The target was a zinc finger CGNR domain-containing protein from Nocardia.

Target sequence: MVSVFTFVSGNLALDFAGTVKERETGFVDLLTTPGALDEWLVVAGLLDRAPGCDATDFTAAVALREAVYRLAVAALTGEPWRDTDRELVNRTARGSKPVLGLRPDGGIDRGGDCDNALALIATEAVELLGGPDRARIKQCGRDACTRLYIDTSRAGSRRWCDMALCGNRAKSASFRARHGEQ

Starting minibinder sequence: MVFEEVVKVDAIVAFILLRNKGKGESGSGLNERDKEFLSEIALLLSKFASIKDKKKKEETKKEILEALEKYKDTEIVEILKPLIEEVLENN

Predicted structure:
Amino acid sequence: MVSVFTFVSGNLALDFAGTVKERETGFVDLLTTPGALDEWLVVAGLLDRAPGCDATDFTAAVALREAVYRLAVAALTGEPWRDTDRELVNRTARGSKPVLGLRPDGGIDRGGDCDNALALIATEAVELLGGPDRARIKQCGRDACTRLYIDTSRAGSRRWCDMALCGNRAKSASFRARHGEQ
Amino acid sequence: MVFEEVVKVDAIVAFILLRNKGKGESGSGLNERDKEFLSEIALLLSKFASIKDKKKKEETKKEILEALEKYKDTEIVEILKPLIEEVLENN
Repeated sequence: MVSVFTFVSGNLALDFAGTVKERETGFVDLLTTPGALDEWLVVAGLLDRAPGCDATDFTAAVALREAVYRLAVAALTGEPWRDTDRELVNRTARGSKPVLGLRPDGGIDRGGDCDNALALIATEAVELLGGPDRARIKQCGRDACTRLYIDTSRAGSRRWCDMALCGNRAKSASFRARHGEQ
Repeated sequence: MVFEEVVKVDAIVAFILLRNKGKGESGSGLNERDKEFLSEIALLLSKFASIKDKKKKEETKKEILEALEKYKDTEIVEILKPLIEEVLENN
């Protein structure tokens, strides 16, 4: 099955924030329904089965996502965090996490509900924003893209959230602009 | 400031939902229409705060006003409408 979701940020919470594309221009939100949230939680590897998110779960997920995005942008730009965003992430992170189990075949069982998955996402956000990787947060260099990612390259030289999605597109657009369709 | 006010409403909505969910699955005081409104308005407010294009921002404002009218029979709209309208007026 081909998924519309992209996991290129190098961090679960930033991949979650990346479910909205082109935030300042098109604002293309891929989490359109509770069912889309169910799908994302499974595809992201948080749960083995769709938890059956309802409208309440969905609203909480959207609020968490936007808080994570704002905190990460503030970290990137050197701005102070808004207390309401920080408190929302902290409160969500205190929740119970998905239950993990080893299967006899060597795989992992991942069980839980939407609240468990959101708590794990929020925990990952706390670890990122409060830890050394905070300094590695970057925003994609392609003009319209607002995706955040962690630059783990040795020289700090990564400029795109993904070469195939944005790097090649930015290079192709620059080539066309210099060699001119008018 | 519009951005600050939208963040306040969004945070209030999220805290209400998280708190009510912890009190049980009966949805302590929120019916299905309340939940539908909260889901719709959370998305629209995030979009309104993020969009920089004036025309698209005005379109989103209209969507927010339409949601307020669509769910005007709910107690949650009675509570949130003045705050949301202040956000829209101070755009």

Nothing here was measured; all structures and effects on binding are computed predictions.

The first mutant carried L38M in binder helix 2, where the leucine only grazed target T59. When L38M was introduced, the predicted complex was about as tight as before, and the starting design remained the running best. Methionine also grazed T59, suggesting little change at this marginal contact, although binder L17 gained packing against target A60.

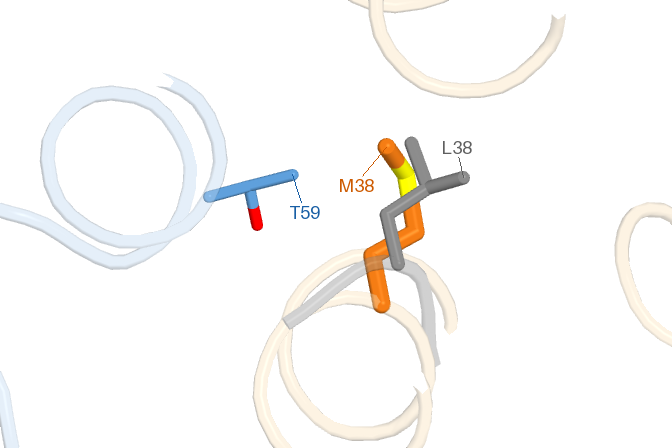
L38M beside target T59, with the old side chain gray, the new one orange and target residues blue. Only one of the repeated predictions is pictured each time, with dashes for its possible hydrogen bonds; only those that persist from model to model count as bonds in the text.

The next mutant combined L17Y and L18M in helix 1 with S39R in helix 2. L17 had rested on target T56 and T59, L18 had brushed target L88, and S39 had hydrogen-bonded to target T59 and the A55 backbone. Our calculations indicated that the combination disfavored complex formation. The binder could not be placed reliably, and no single mutation could be blamed.

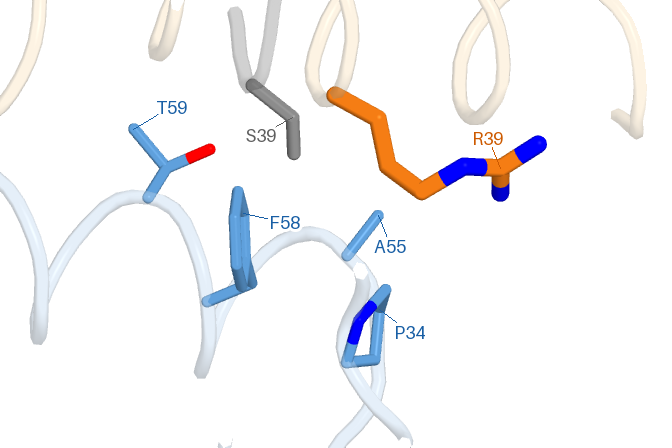
S39R with target P34, A55, F58 and T59.

D10K reversed the charge of a helix 1 aspartate that formed a salt bridge with target R70. It yielded a binder predicted to grip the target less firmly than the running best. Its position was uncertain, but lysine would be expected to repel the arginine that aspartate had attracted.

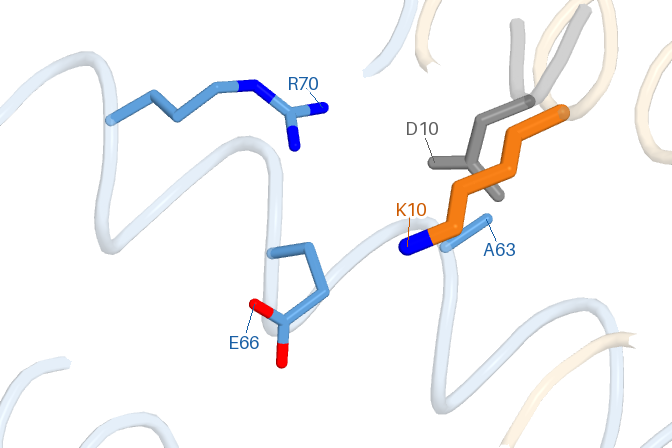
D10K with target A63, E66 and R70.

F3I and L17M in helix 1 were made together with K21F in the following loop. F3 had no persistent contact, L17 lay against target T56 and T59, and K21 paired with target D57. The set left the predicted interaction essentially unchanged and was not kept. The binder shifted: M17 met target L88, F21 found no partner, and binder S39, S46 and I51 gained packing against target F58, F27 and T25, respectively. These gains may have offset the lost salt bridge.

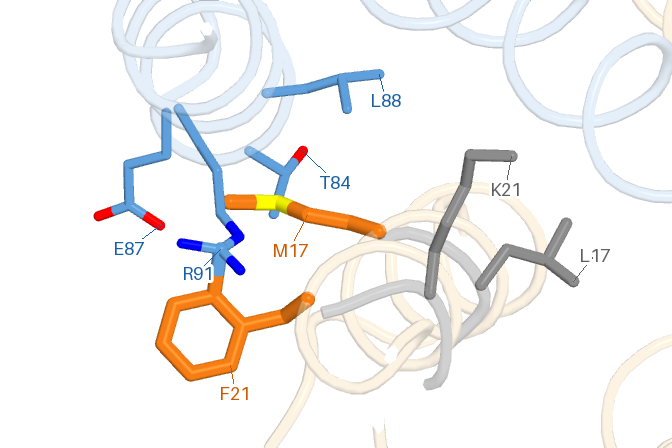
L17M and K21F with target T84, E87, L88 and R91, the old binder superimposed on the new pose.

F15V shrank a helix 1 residue that just reached target R91. With this mutation, binding would probably be unaffected. Valine made no lasting contact, suggesting that the ring had contributed little.

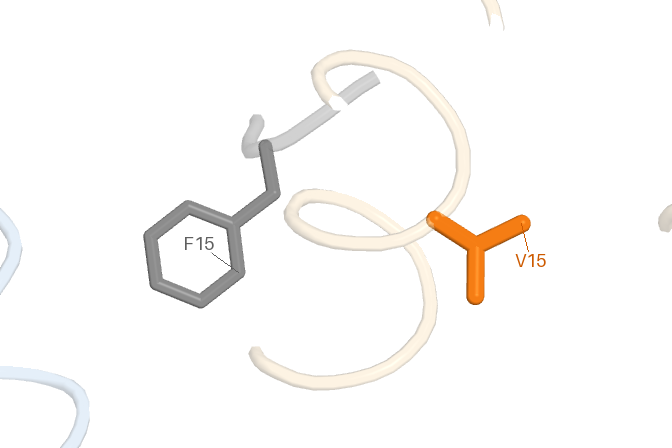
F15V, with the old binder superimposed on the new pose and no target residue near enough to draw.

F3Q put a polar amide in place of the helix 1 phenylalanine that lacked a regular target partner. Once it was introduced, the modelled complex was tighter, and this mutant became the running best. Q3 made no consistent contact either. Binder L17 gained packing against target A60, but that had also happened with L38M without benefit, so the contacts did not explain the improvement.

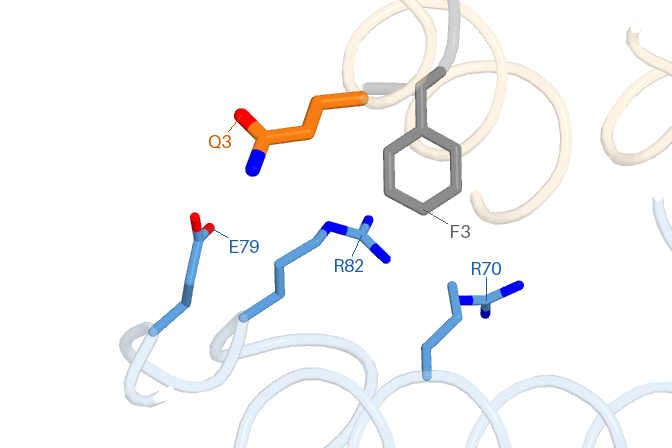
F3Q with target R70, E79 and R82.

On the F3Q background, D10E, K47E and K56L altered helices 1, 2 and 3, respectively. D10 had paired with target R70, K47 had lain against target F27, and K56 had skimmed target T25 and G26. Our calculations indicated that these mutations strongly disfavored complex formation. No dependable pose emerged. A distorted salt bridge or poorer packing against F27 could have contributed, but the effects were not separated.

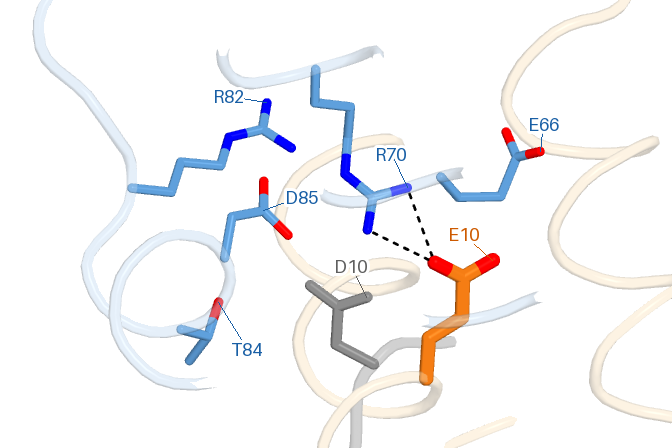
D10E with target E66, R70, R82, T84 and D85.

S39L replaced a helix 2 serine that, in the running best, only brushed target A55 and F58. The resulting binder was predicted to grip about as firmly and was not carried forward. Leucine settled against target P34, A55 and F58, so this nonpolar patch apparently had room for a larger side chain, though filling it brought no clear gain.

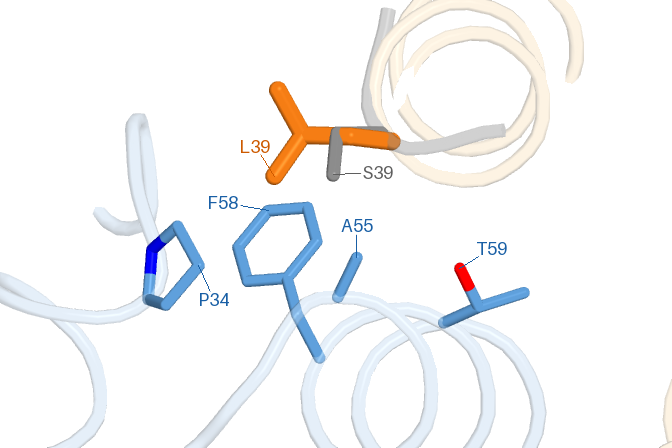
S39L with target P34, A55, F58 and T59.

I51N changed a residue in the loop after helix 2 that leaned on target F27. The mutation greatly weakened the predicted interaction. The model gave no trustworthy placement, but a polar amide was probably a poor substitute for branched hydrocarbon against an aromatic ring.

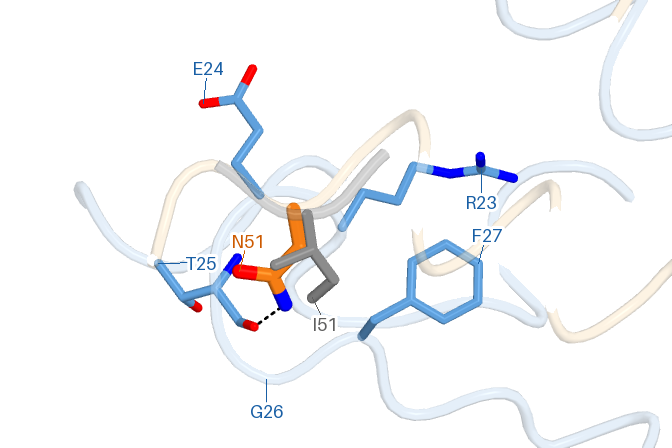
I51N with target R23, E24, T25, G26 and F27.

S50E added a negative charge at the end of helix 2, where serine sat against target R23 and F27. If it were made, binding would be expected to suffer. Glutamate kept both contacts but lay close to target E66, making repulsion the likely cause. Elsewhere, binder F15 gained packing against target R91, and binder L17 lost it against target A60.

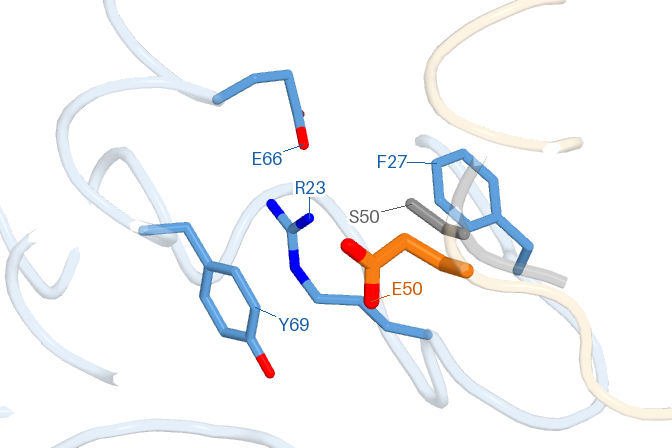
S50E with target R23, F27, E66 and Y69.

I16K placed a charge at a helix 1 position with no sustained target contact. When it was introduced, the computed complex was weaker. Lysine did not engage the target either, yet binder D10 lost its salt bridge to target R70, and binder L17 its packing against target A60. The effect was presumably indirect, perhaps through the seating of helix 1.

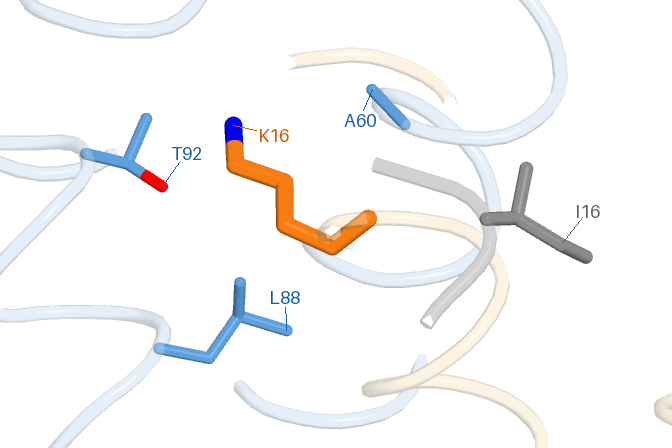
I16K with target A60, L88 and T92, the old binder superimposed on the new pose.

K52Y replaced a loop lysine that lay along target E24, with a hydrogen bond joining their backbones. According to our calculations, it strongly disfavored complex formation. The new contacts could not be assigned, but the bulky ring may have disturbed the close pairing of the two loops.

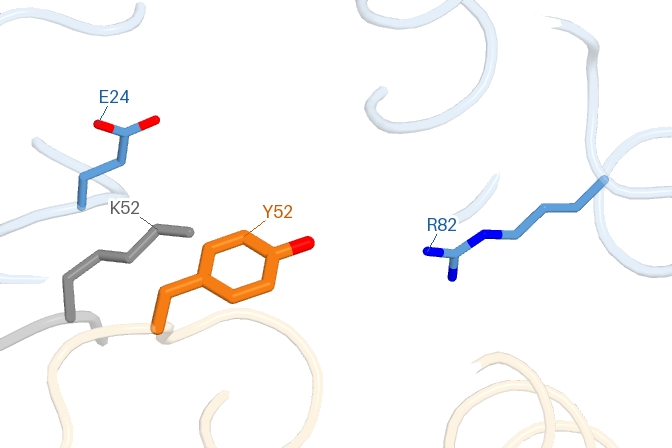
K52Y with target E24 and R82.

L38F revisited the helix 2 leucine that grazed target T59. It yielded a binder expected to hold the target less firmly than the running best. The bound arrangement was uncertain. Since flexible methionine had been tolerated, the rigid ring may have been harder to accommodate.

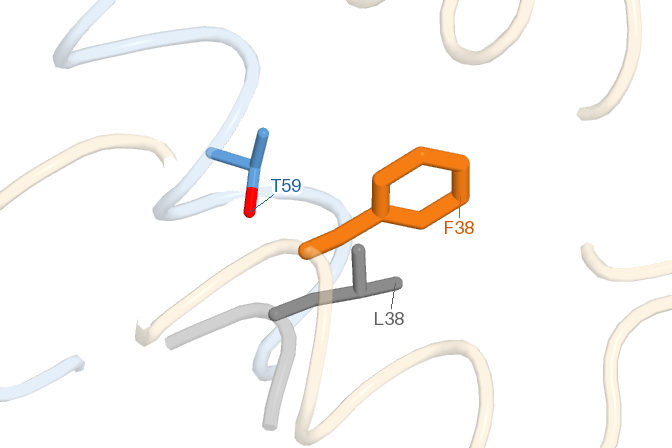
L38F with target T59.

S46A removed the hydroxyl from a helix 2 serine that sat against target F27 and E66. This mutation greatly strengthened the predicted interaction and joined F3Q in the running best. Alanine remained against E66, while binder L18 gained packing against target R91 and binder K56 hydrogen-bonded to the target T25 backbone. Alanine favors helices and avoids the cost of burying a hydroxyl, either of which may have helped the binder settle.

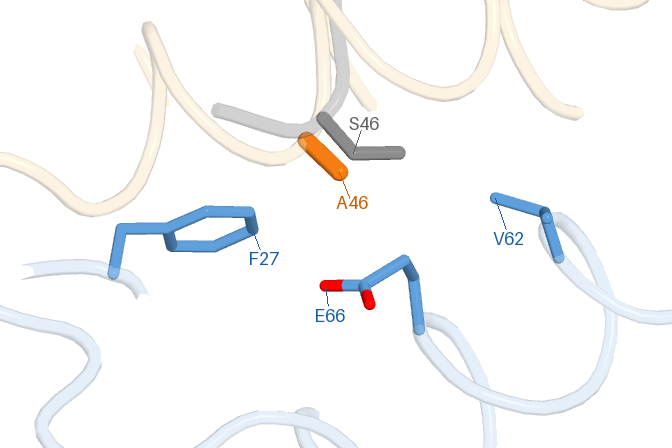
S46A with target F27, V62 and E66.

K47Y exchanged the helix 2 lysine lying against target F27 for an aromatic residue. If it were made, binding would be expected to be severely compromised. No reliable pose was found. Lysine's slender, flexible chain may have fitted against F27 in a way that a second ring could not.

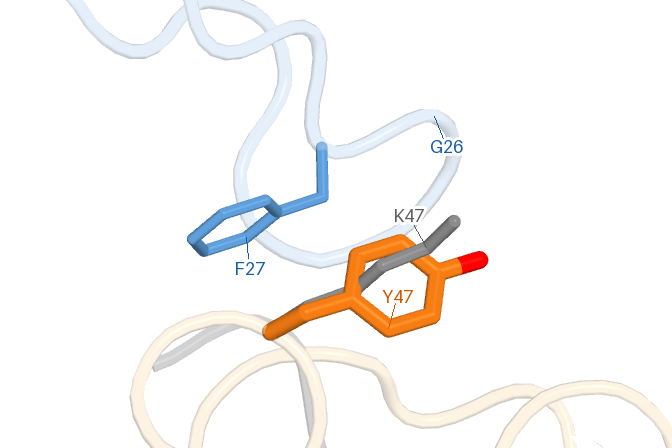
K47Y with target G26 and F27.

V7S in helix 1 was combined with S39M and S50N in helix 2. V7 had contacted target R70 and R82, S39 had met target F58 and made a backbone hydrogen bond to target T59, and S50 had touched target R23 and F27. When they were introduced, the predicted complex was much tighter, and all three entered the running best. S7 stayed against R70 and hydrogen-bonded to target T84 and D85. M39 kept the backbone bond and covered target P34, A55 and F58, N50 retained the serine's partners, and binder D10 gained packing against target A63. The new hydrogen bonds and fuller packing were both plausible contributors, but no mutation was tested alone.

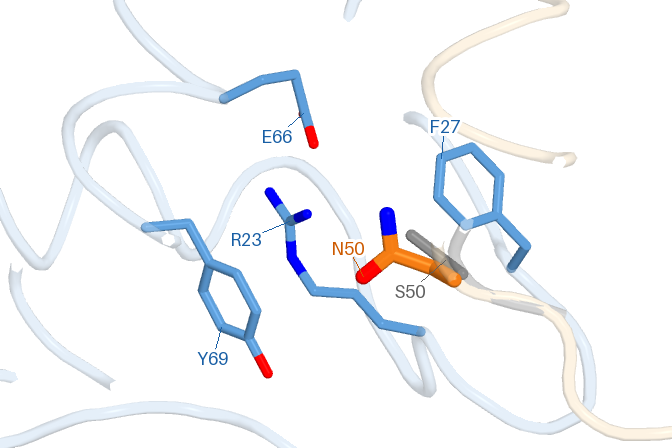
S50N with target R23, F27, E66 and Y69.

Another mutant carried L18I, N50Y and K56A, in helices 1, 2 and 3. L18 had rested on target R91, N50 on target R23 and F27, and K56 had hydrogen-bonded to the target T25 backbone. Our calculations indicated that the set was roughly neutral toward complex formation, and it was not kept. I18 still met R91, and Y50 added target Y69 to the existing contacts. A56 no longer engaged the target, and binder Q3 and I51 lost packing that they had by then acquired against target R70 and T25, respectively. Gains and losses may have cancelled.

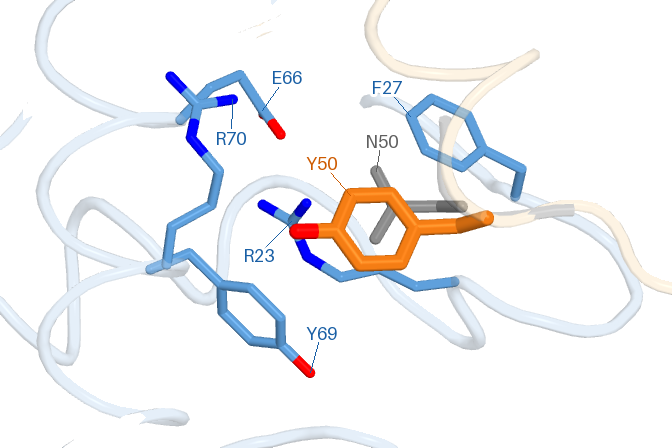
N50Y with target R23, F27, E66, Y69 and R70.

The best design overall carried F3Q, V7S, S39M, S46A and S50N. Its interface was modelled with confidence, and it was predicted to bind far better than the starting design.

Final sequence: MVQEEVSKVDAIVAFILLRNKGKGESGSGLNERDKEFLMEIALLLAKFANIKDKKKKEETKKEILEALEKYKDTEIVEILKPLIEEVLENN

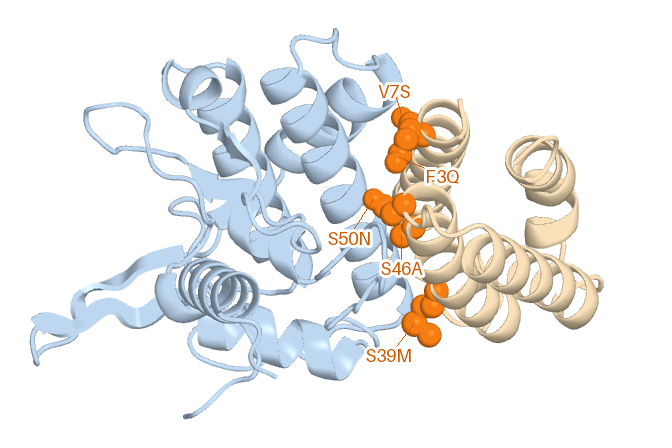
The final complex, with the target pale blue, the binder pale orange and the side chains that differ from the start as orange spheres.

Taken together, the predictions favored a binder that laid two helices across the target's helical surface and paired a loop with the target loop spanning R23 to F27. On binder helix 1, they favored aspartate at position 10 opposite target R70, with nonpolar residues retained at 11, 14, 17 and 18 for packing. Glutamine was preferred to phenylalanine at 3, and a hydrogen-bonding serine at 7 was favored as part of a combination. On helix 2, the clearest preference was for alanine over serine at 46, near where binder A42 and L43 met target V62. Binder position 39 accepted a larger aliphatic side chain, and 50 accepted uncharged ones. Toward the target loop, the predictions favored keeping binder K47 and I51 against target F27, and binder K52 alongside target E24. They disfavored lysine at binder positions 10 and 16, a negative charge at 50 near target E66, a polar amide at 51, and aromatic replacements at 38, 47 and 52.